# Reading a nanobody's interface with a C40 family peptidase

An arginine stands out on a loop of the target, a C40 family peptidase from Gammaproteobacteria, where it pairs with two aspartates of the starting nanobody. The site also takes in a helix and several strands bearing hydrophobic side chains.

Target sequence (possibly one domain of the protein): MRQLGVPYRYGGSNPNGFDCSGLVHYSYNKAGKSVPRTTGALWDDARPVAEANLRAGDLLFFRISGKMSHVGLYIGGGRFVHAPSSGKRVTVADLQSDFYSSALIRAGRPR

Starting nanobody: QVQLQESGGGLVQPGGSLRLSCAASGTTLGLILMGWYRQAPGKERELVASILGDDMTNYAESVEGRFTISRDNVKNTLYLQMNSLKPEDTAMYYCRDLFTDSWGQGTQVTVSS

In silico complex, binder last:
Amino acid sequence: MRQLGVPYRYGGSNPNGFDCSGLVHYSYNKAGKSVPRTTGALWDDARPVAEANLRAGDLLFFRISGKMSHVGLYIGGGRFVHAPSSGKRVTVADLQSDFYSSALIRAGRPR
Amino acid sequence: QVQLQESGGGLVQPGGSLRLSCAASGTTLGLILMGWYRQAPGKERELVASILGDDMTNYAESVEGRFTISRDNVKNTLYLQMNSLKPEDTAMYYCRDLFTDSWGQGTQVTVSS
Repeated sequence: MRQLGVPYRYGGSNPNGFDCSGLVHYSYNKAGKSVPRTTGALWDDARPVAEANLRAGDLLFFRISGKMSHVGLYIGGGRFVHAPSSGKRVTVADLQSDFYSSALIRAGRPR
Repeated sequence: QVQLQESGGGLVQPGGSLRLSCAASGTTLGLILMGWYRQAPGKERELVASILGDDMTNYAESVEGRFTISRDNVKNTLYLQMNSLKPEDTAMYYCRDLFTDSWGQGTQVTVSS
């Protein structure tokens, strides 16, 4: 509940507000693992994972507006959690929706 | 609304084992980011173990090698296997969904001869 409905905040990485990579950074940090803070650095750091091998905790990288600019956190069952954009709140989305399935570039697993 | 219910606590002799369970209900996020905490009398709650995804675990130094956190996504249940228990492990044990910041009510573990 606390993370769902948390507003998107550019540069945010705590429960008062998240951007997309800030949500990922917070989640991994709570699990005792340090990961890069930005979407680009997460992309560079994570090893690719085939969609058939997705596990809860894997990162989903999306092309938005023509470039890789968005990351979400896979939670199983074809669903992921993310902080979508300004004016939106942390929410769960369906990976198989038309928008997200077509926007997905790859999945990755932090080293 | 996430609801968490711990079970499996009890009285055990030093060197014994217990497995704690945490049944989750009402969640839309599954058990993606979970932790076990404990609180001994007069002390602050402390993290015992946490898990993110399938195998990214973290343990307090005092329990590493003796305790194992795991989960069963089919049963929607988090576990803490506690082996080689010591009197110092005596505490109320809580599960926490770190993503929703929800706590269970706790289960007592008492290790004494």

All structures and binding changes described here are computed predictions, not experimental observations. Each mutant is built on, and compared with, the best design so far, called the template. Numbering runs sequentially along each chain and follows no antibody scheme. Substituted residues and the CDR loops always belong to the binder.

## 1. Leu33Met, Gly53Lys and Asn58Leu

Binder Leu33 rests on target Ser27, Lys30 and Ala31, Gly53 grazes target Ala56 and Gly57, and Asn58 meets target Gly32. Together, these substitutions would impair recognition. True?

Prediction: True, recognition is expected to suffer. The mutant cannot be placed reliably on the target, so contacts cannot show which substitution is responsible. The starting design remains the template.

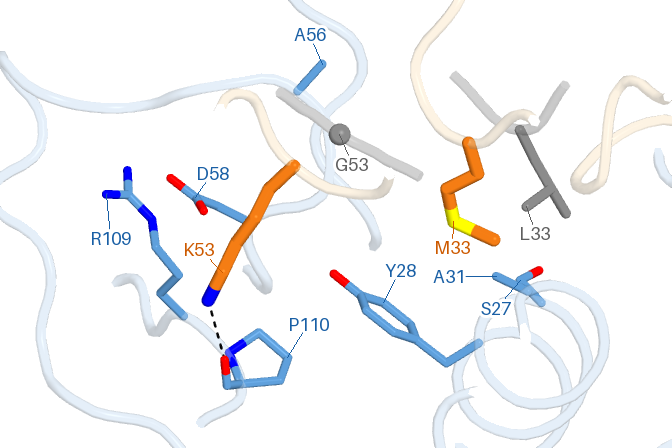
Leu33Met and Gly53Lys, with old side chains in gray, new ones in orange, and target residues including Ser27, Ala31 and Ala56 in blue. Throughout, dashed lines are the polar contacts of just the one model drawn; the text counts only contacts that most of the models share.

## 2. Phe99Leu

Phe99 in CDR3 lies against target Gln3, Leu23 and Val81, and its backbone hydrogen-bonds to that glutamine. Does Phe99Leu favor or disfavor binding?

Prediction: It strongly favors modelled binding and enters the template. Leu99 sits among target Phe18, Leu23 and Tyr26. Binder Leu98 gains target Lys30, while binder Leu29 trades target Val92 for Val90 and Thr91. The smaller, still hydrophobic side chain probably fits beside the helix more easily than a rigid ring.

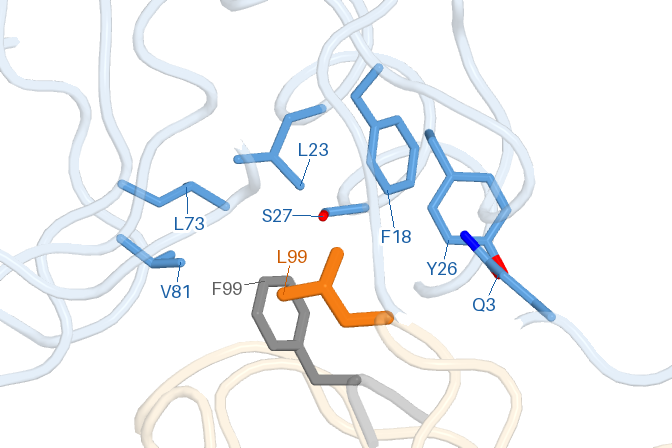
Phe99Leu with target Gln3, Phe18, Leu23, Tyr26 and Val81.

## 3. Leu52Ile

Leu52 in CDR2 covers Ser27, Tyr28 and Ala31 of the target helix. Is binding preserved, improved or reduced following Leu52Ile?

Prediction: Greatly reduced in the model, so leucine stays. Ile52 loses target Ser27 and the binder shifts. Binder Ser50 and Asn58 gain hydrogen bonds to the target backbone, but binder Leu29 leaves target Val90 and Thr91, and binder Leu33 leaves target Tyr26. Branching closer to the backbone may fit this helix poorly.

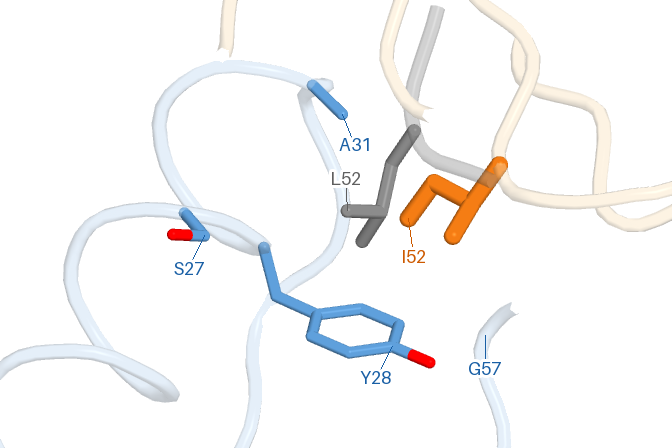
Leu52Ile with target Ser27, Tyr28, Ala31 and Gly57.

## 4. Ser50Ala

Ser50 in CDR2 hydrogen-bonds to the backbone of target Lys30. How would you rate Ser50Ala for its effect on binding?

Prediction: Very harmful, most likely, and the template keeps serine. No dependable binding arrangement emerges. Alanine lacks only the hydroxyl, which suggests that this small polar group helps seat the binder against the helix.

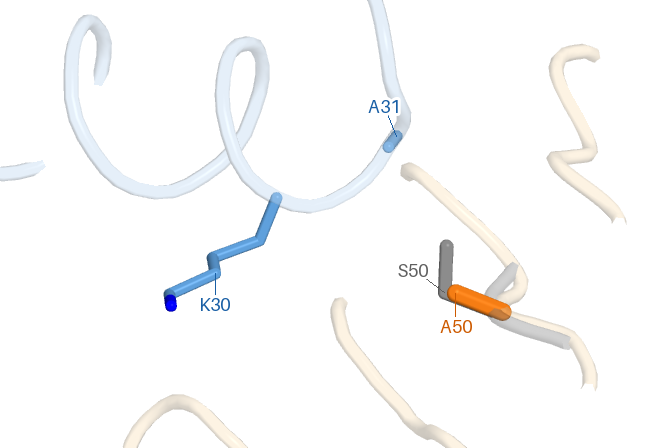
Ser50Ala, laid onto the template's pose, with target Lys30 and Ala31.

## 5. Ile32Phe and Leu98Trp

Ile32 in CDR1 touches target Ala56 and Ile75. Leu98 in CDR3 leans on target Lys30, and its backbone hydrogen-bonds to target Tyr26. Is this mutant something I'd regret ordering?

Prediction: Probably; computed binding gets much worse, and the template is unchanged. Added bulk might crowd the interface, but with two substitutions and no trustworthy structure, this mutant cannot show where.

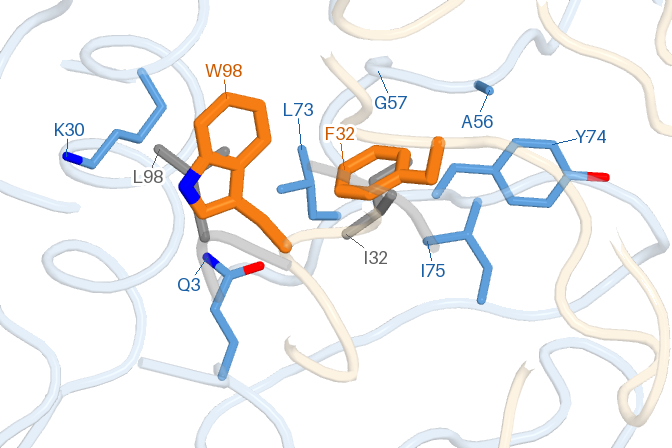
Ile32Phe and Leu98Trp with target Gln3, Lys30, Ala56, Leu73 and Ile75.

## 6. Thr28Gln and Asp54Thr

Thr28 in CDR1 just brushes target Val92. Asp54 in CDR2 sits against target Ala56, hydrogen-bonding to its backbone through both main chain and side chain. Does this mutant bind better or worse than the template?

Prediction: Better; predicted binding improves, and both substitutions carry forward. Gln28 only skims target Leu4 and Gly5. Thr54 makes a backbone-to-backbone hydrogen bond with target Ile75 and touches Gly76 next to it. Binder Asn58 gains a hydrogen bond to the backbone of target Ala31, while binder Thr100 loses target Val6. The rearranged CDR2 contacts may explain the gain, though neither substitution is tested alone.

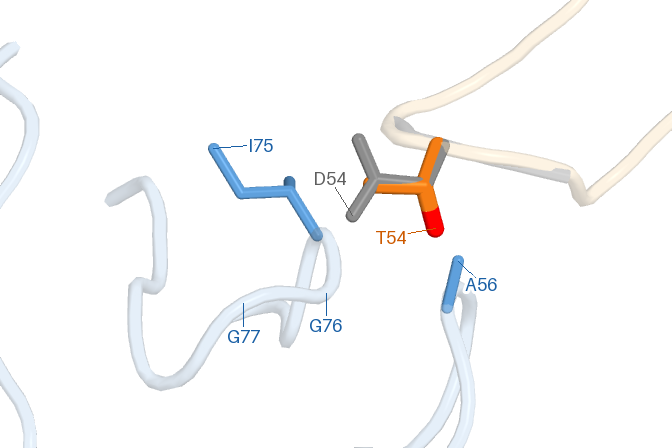
Asp54Thr, with the old binder laid onto the new pose, beside target Ala56, Ile75, Gly76 and Gly77.

## 7. Leu29Phe

Leu29 in CDR1 contacts target Val90 and Thr91. Leu29Phe would impair recognition of the target. True?

Prediction: True, modelled recognition is impaired, and leucine remains. Phe29 keeps target Thr91 but exchanges Val90 for Val92. A flat ring may match this surface less well, although the contacts give no clear reason.

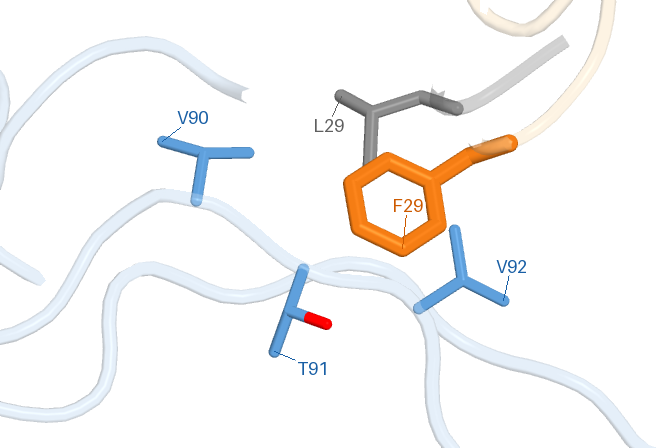
Leu29Phe with target Val90, Thr91 and Val92.

## 8. Ser50Glu, Arg96Leu and Leu98Ile

Binder Ser50 now only grazes target Lys30 and Ala31. Binder Arg96 holds a like charge near that lysine, while Leu98 rests on it and makes a backbone hydrogen bond to target Tyr26. Does this combination favor or disfavor binding?

Prediction: It heavily disfavors computed binding and is dropped. No convincing complex forms. Any relief of charge repulsion seems outweighed, perhaps by the larger, charged glutamate or the altered branching at binder position 98, but the effects cannot be separated.

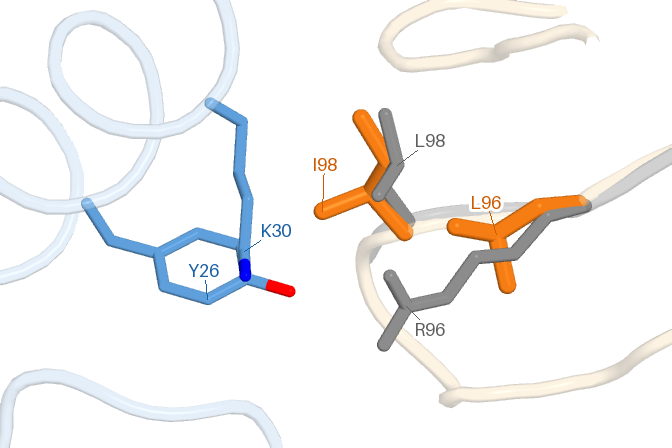
Leu98Ile and Arg96Leu, laid onto the template's pose, with target Tyr26 and Lys30.

## 9. Leu33Lys

Leu33 in CDR1 now nestles against target Tyr26 and Ser27. Is binding preserved, improved or reduced following Leu33Lys?

Prediction: Sharply reduced in the model, so the template stands. The binder's position becomes uncertain. Lysine probably puts a charge where a nonpolar contact is needed, and close to the target's own positive Lys30.

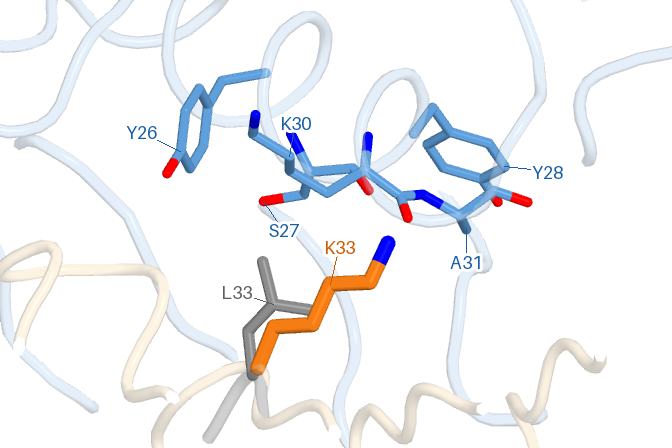
Leu33Lys, laid onto the template's pose, with target Tyr26, Ser27 and Lys30.

## 10. Ile32Phe

Binder Ile32 now touches target Ile75, Val81 and Val92. How would you rate Ile32Phe on its own?

Prediction: Beneficial, most likely, and it joins the template. The binder shifts, and Phe32 spreads over target Ala56, Gly57, Leu73 and Ile75. Binder Leu29 moves from target Val90 and Thr91 to Leu4, Ile75 and Val81, while binder Leu52 loses target Leu73. The small alanine and glycine plausibly leave room for a ring. In hindsight, mutant 5 probably suffers from Leu98Trp or from the pairing, though its template differs.

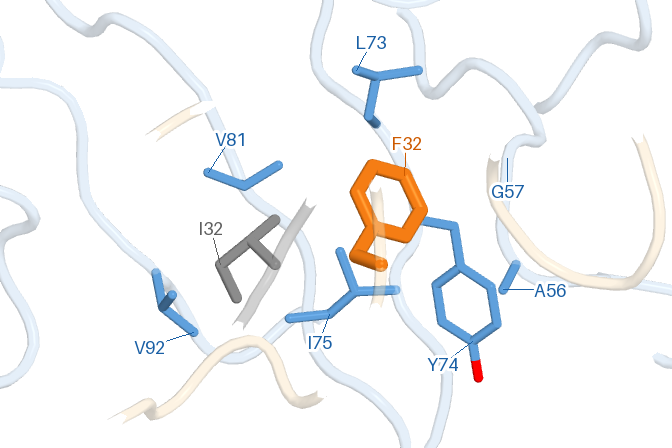
Ile32Phe with target Ala56, Gly57, Leu73, Ile75, Val81 and Val92.

## 11. Leu99Gly

Binder Leu99 is tucked among target Phe18, Leu23 and Tyr26. Would I regret ordering Leu99Gly, as far as binding goes?

Prediction: Probably; predicted binding falls steeply, and leucine is retained. The mutant finds no reliable placement. Glycine removes the side chain and loosens the backbone, presumably costing CDR3 a hydrophobic anchor.

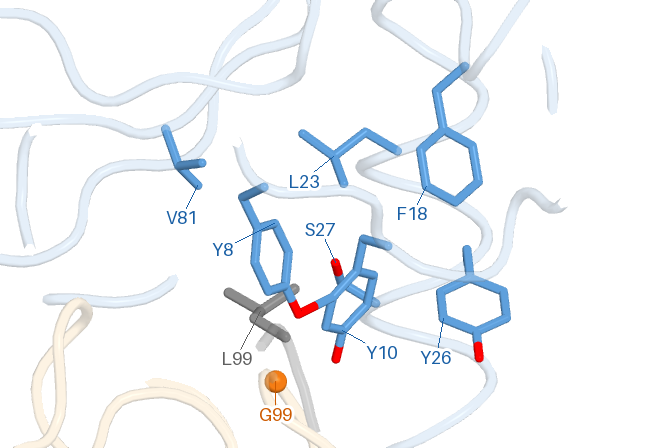
Leu99Gly with target residues including Phe18, Leu23 and Tyr26.

## 12. Leu33Ile and Leu98Glu

Binder Leu33 contacts target Tyr26, Ser27 and Lys30. Binder Leu98 lies along the same lysine, its backbone hydrogen-bonded to the tyrosine. I'm deciding whether to order this mutant: does it bind better or worse than the template?

Prediction: Far worse; modelled binding drops, and neither substitution is kept. Glutamate might seem a natural partner for lysine, but no credible complex appears. Losing leucine's nonpolar contact, rebranching binder position 33, or both could be responsible.

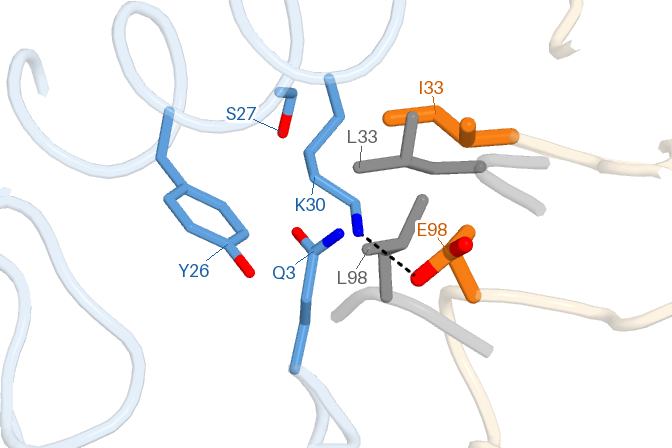
Leu98Glu and Leu33Ile with target Gln3, Tyr26, Ser27 and Lys30.

## 13. Gln28Thr, Met56Trp and Asp101Thr

The backbone of binder Gln28 hydrogen-bonds to target Arg79. Met56 in CDR2 touches target Tyr28, Ala31 and Lys33, and Asp101 in CDR3 meets target Pro15. These substitutions would impair recognition. True?

Prediction: Not true; recognition is expected to improve, and all three carry forward. The restored Thr28 hydrogen-bonds to the backbone of target Met1 and contacts target Arg2, Leu4 and Val92. Trp56 lies against target Tyr28 and Lys33, hydrogen-bonding to the tyrosine, and Thr101 stays on target Pro15. Binder Asp55 gains packing against target Arg55, and binder Arg96 no longer sits close to target Lys30. The new contacts of Thr28 and Trp56 plausibly help, but no single substitution can take the credit.

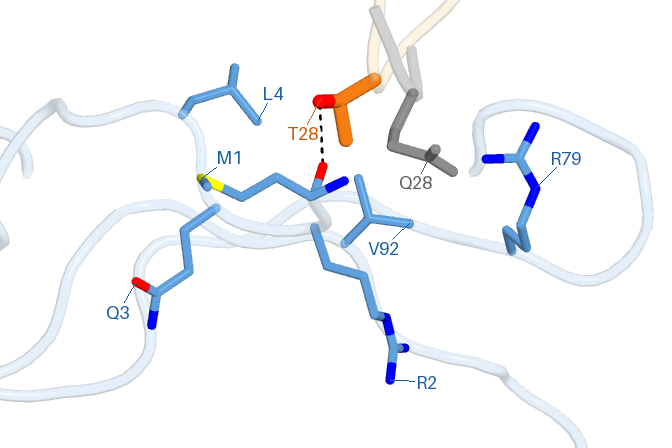
Gln28Thr with target Met1, Arg2, Leu4, Arg79 and Val92.

## 14. Leu33Trp and Asp55Asn

Binder Leu33 presses on target Tyr26 and Ser27, while Asp55 in CDR2 forms a salt bridge with target Arg55. Does this pair favor or disfavor binding?

Prediction: It strongly disfavors predicted binding, leaving the template as it is. No well-defined complex results. Tryptophan may be too large beside the helix, and neutral asparagine cannot keep the salt bridge; either could matter.

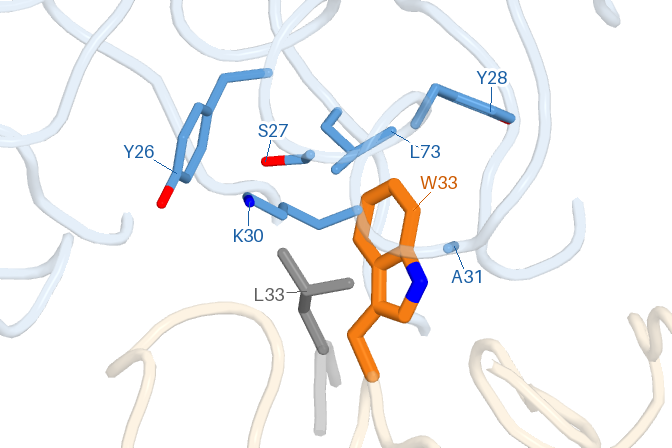
Leu33Trp with target Tyr26, Ser27, Lys30 and Leu73.

## 15. Ser50His

In this template, binder Ser50 hydrogen-bonds to the backbone of target Lys30. Is binding preserved, improved or reduced following Ser50His?

Prediction: Much reduced in the model, so serine stays. His50 keeps the hydrogen bond and adds packing against the lysine, but the binder shifts. Binder Thr28 loses target Arg2 and Val92, and binder Leu29 loses target Ile75. The larger ring seems to gain its local contact at the expense of CDR1.

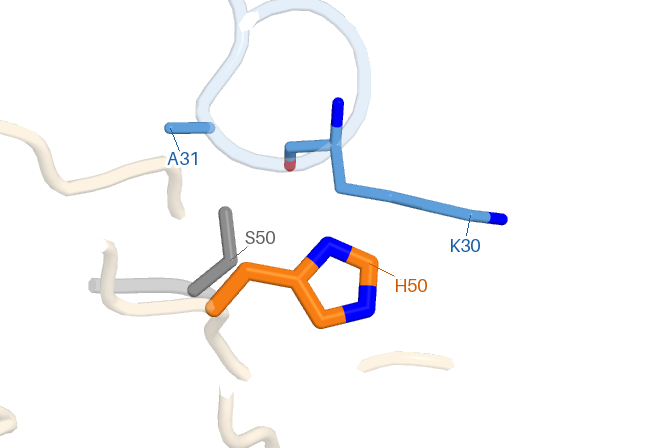
Ser50His with target Lys30 and Ala31.

## 16. Leu29Phe

Binder Leu29 now sits on target Leu4, Ile75 and Val81, a different setting from that in mutant 7. How would you rate Leu29Phe here?

Prediction: Harmful, most likely, and it is not adopted. Phe29 reaches target Val81, Val90, Thr91 and Val92, but binder Thr28 loses its packing on target Arg2, Leu4 and Val92. Leucine again appears the better shape, and here the ring may also dislodge its neighbor.

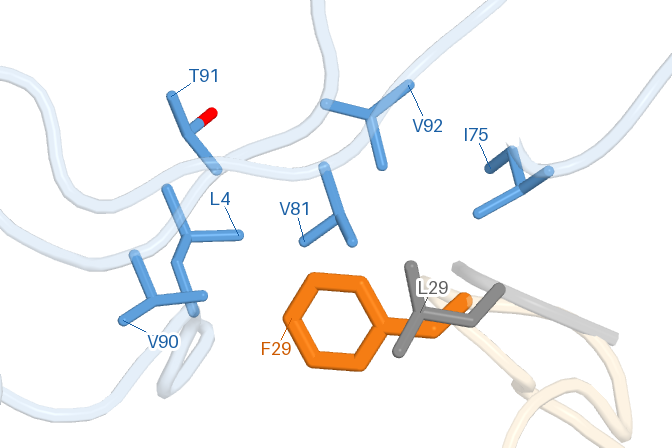
Leu29Phe with target Leu4, Ile75, Val81, Val90, Thr91 and Val92.

## What this target wants from a binder

The best design is mutant 13, predicted to bind far better than the start, with a confidently modelled interface. Its net substitutions are Ile32Phe, Asp54Thr, Met56Trp, Phe99Leu and Asp101Thr.

Final sequence: QVQLQESGGGLVQPGGSLRLSCAASGTTLGLFLMGWYRQAPGKERELVASILGTDWTNYAESVEGRFTISRDNVKNTLYLQMNSLKPEDTAMYYCRDLLTTSWGQGTQVTVSS

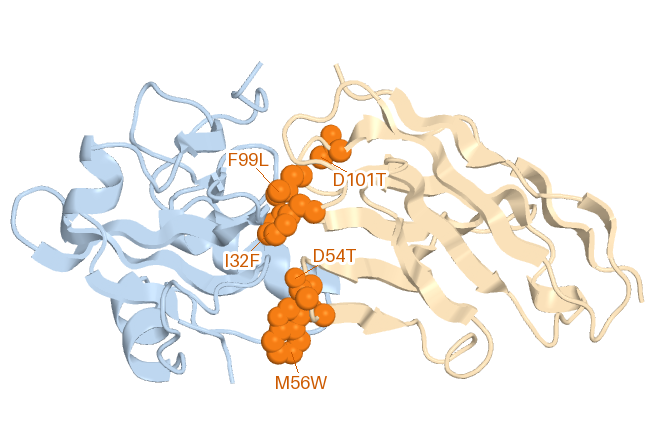
The whole final complex, with the target in pale blue, the binder in pale orange, and side chains that differ from the start as orange spheres.

Along the target helix, the predictions favor leucines at binder positions 33, 52, 98 and 99. Leu99, beside target Phe18 and Tyr26, brings the largest gain and far outperforms both phenylalanine and glycine. The case for Leu98 is less direct, since it changes only in combinations. Binder position 50 appears to need a side chain that is both small and able to hydrogen-bond, as serine is.

In CDR1, the predictions favor phenylalanine at position 32, over target Ala56, Gly57, Leu73 and Ile75, but leucine at position 29. Binder Thr28, Thr54, Trp56 and Thr101 add surrounding contacts, and binder Asp55 pairs with target Arg55, though support for each comes only from grouped substitutions.

The predictions argue against lysine at binder position 33, isoleucine at 52, phenylalanine at 29, glycine at 99, and either trimming or enlarging Ser50. Every mutant that replaces binder Leu33 or Leu98 also fares worse. Hydrophobicity alone seems insufficient here: a side chain should fit its own patch without pulling the rest of the binder out of place.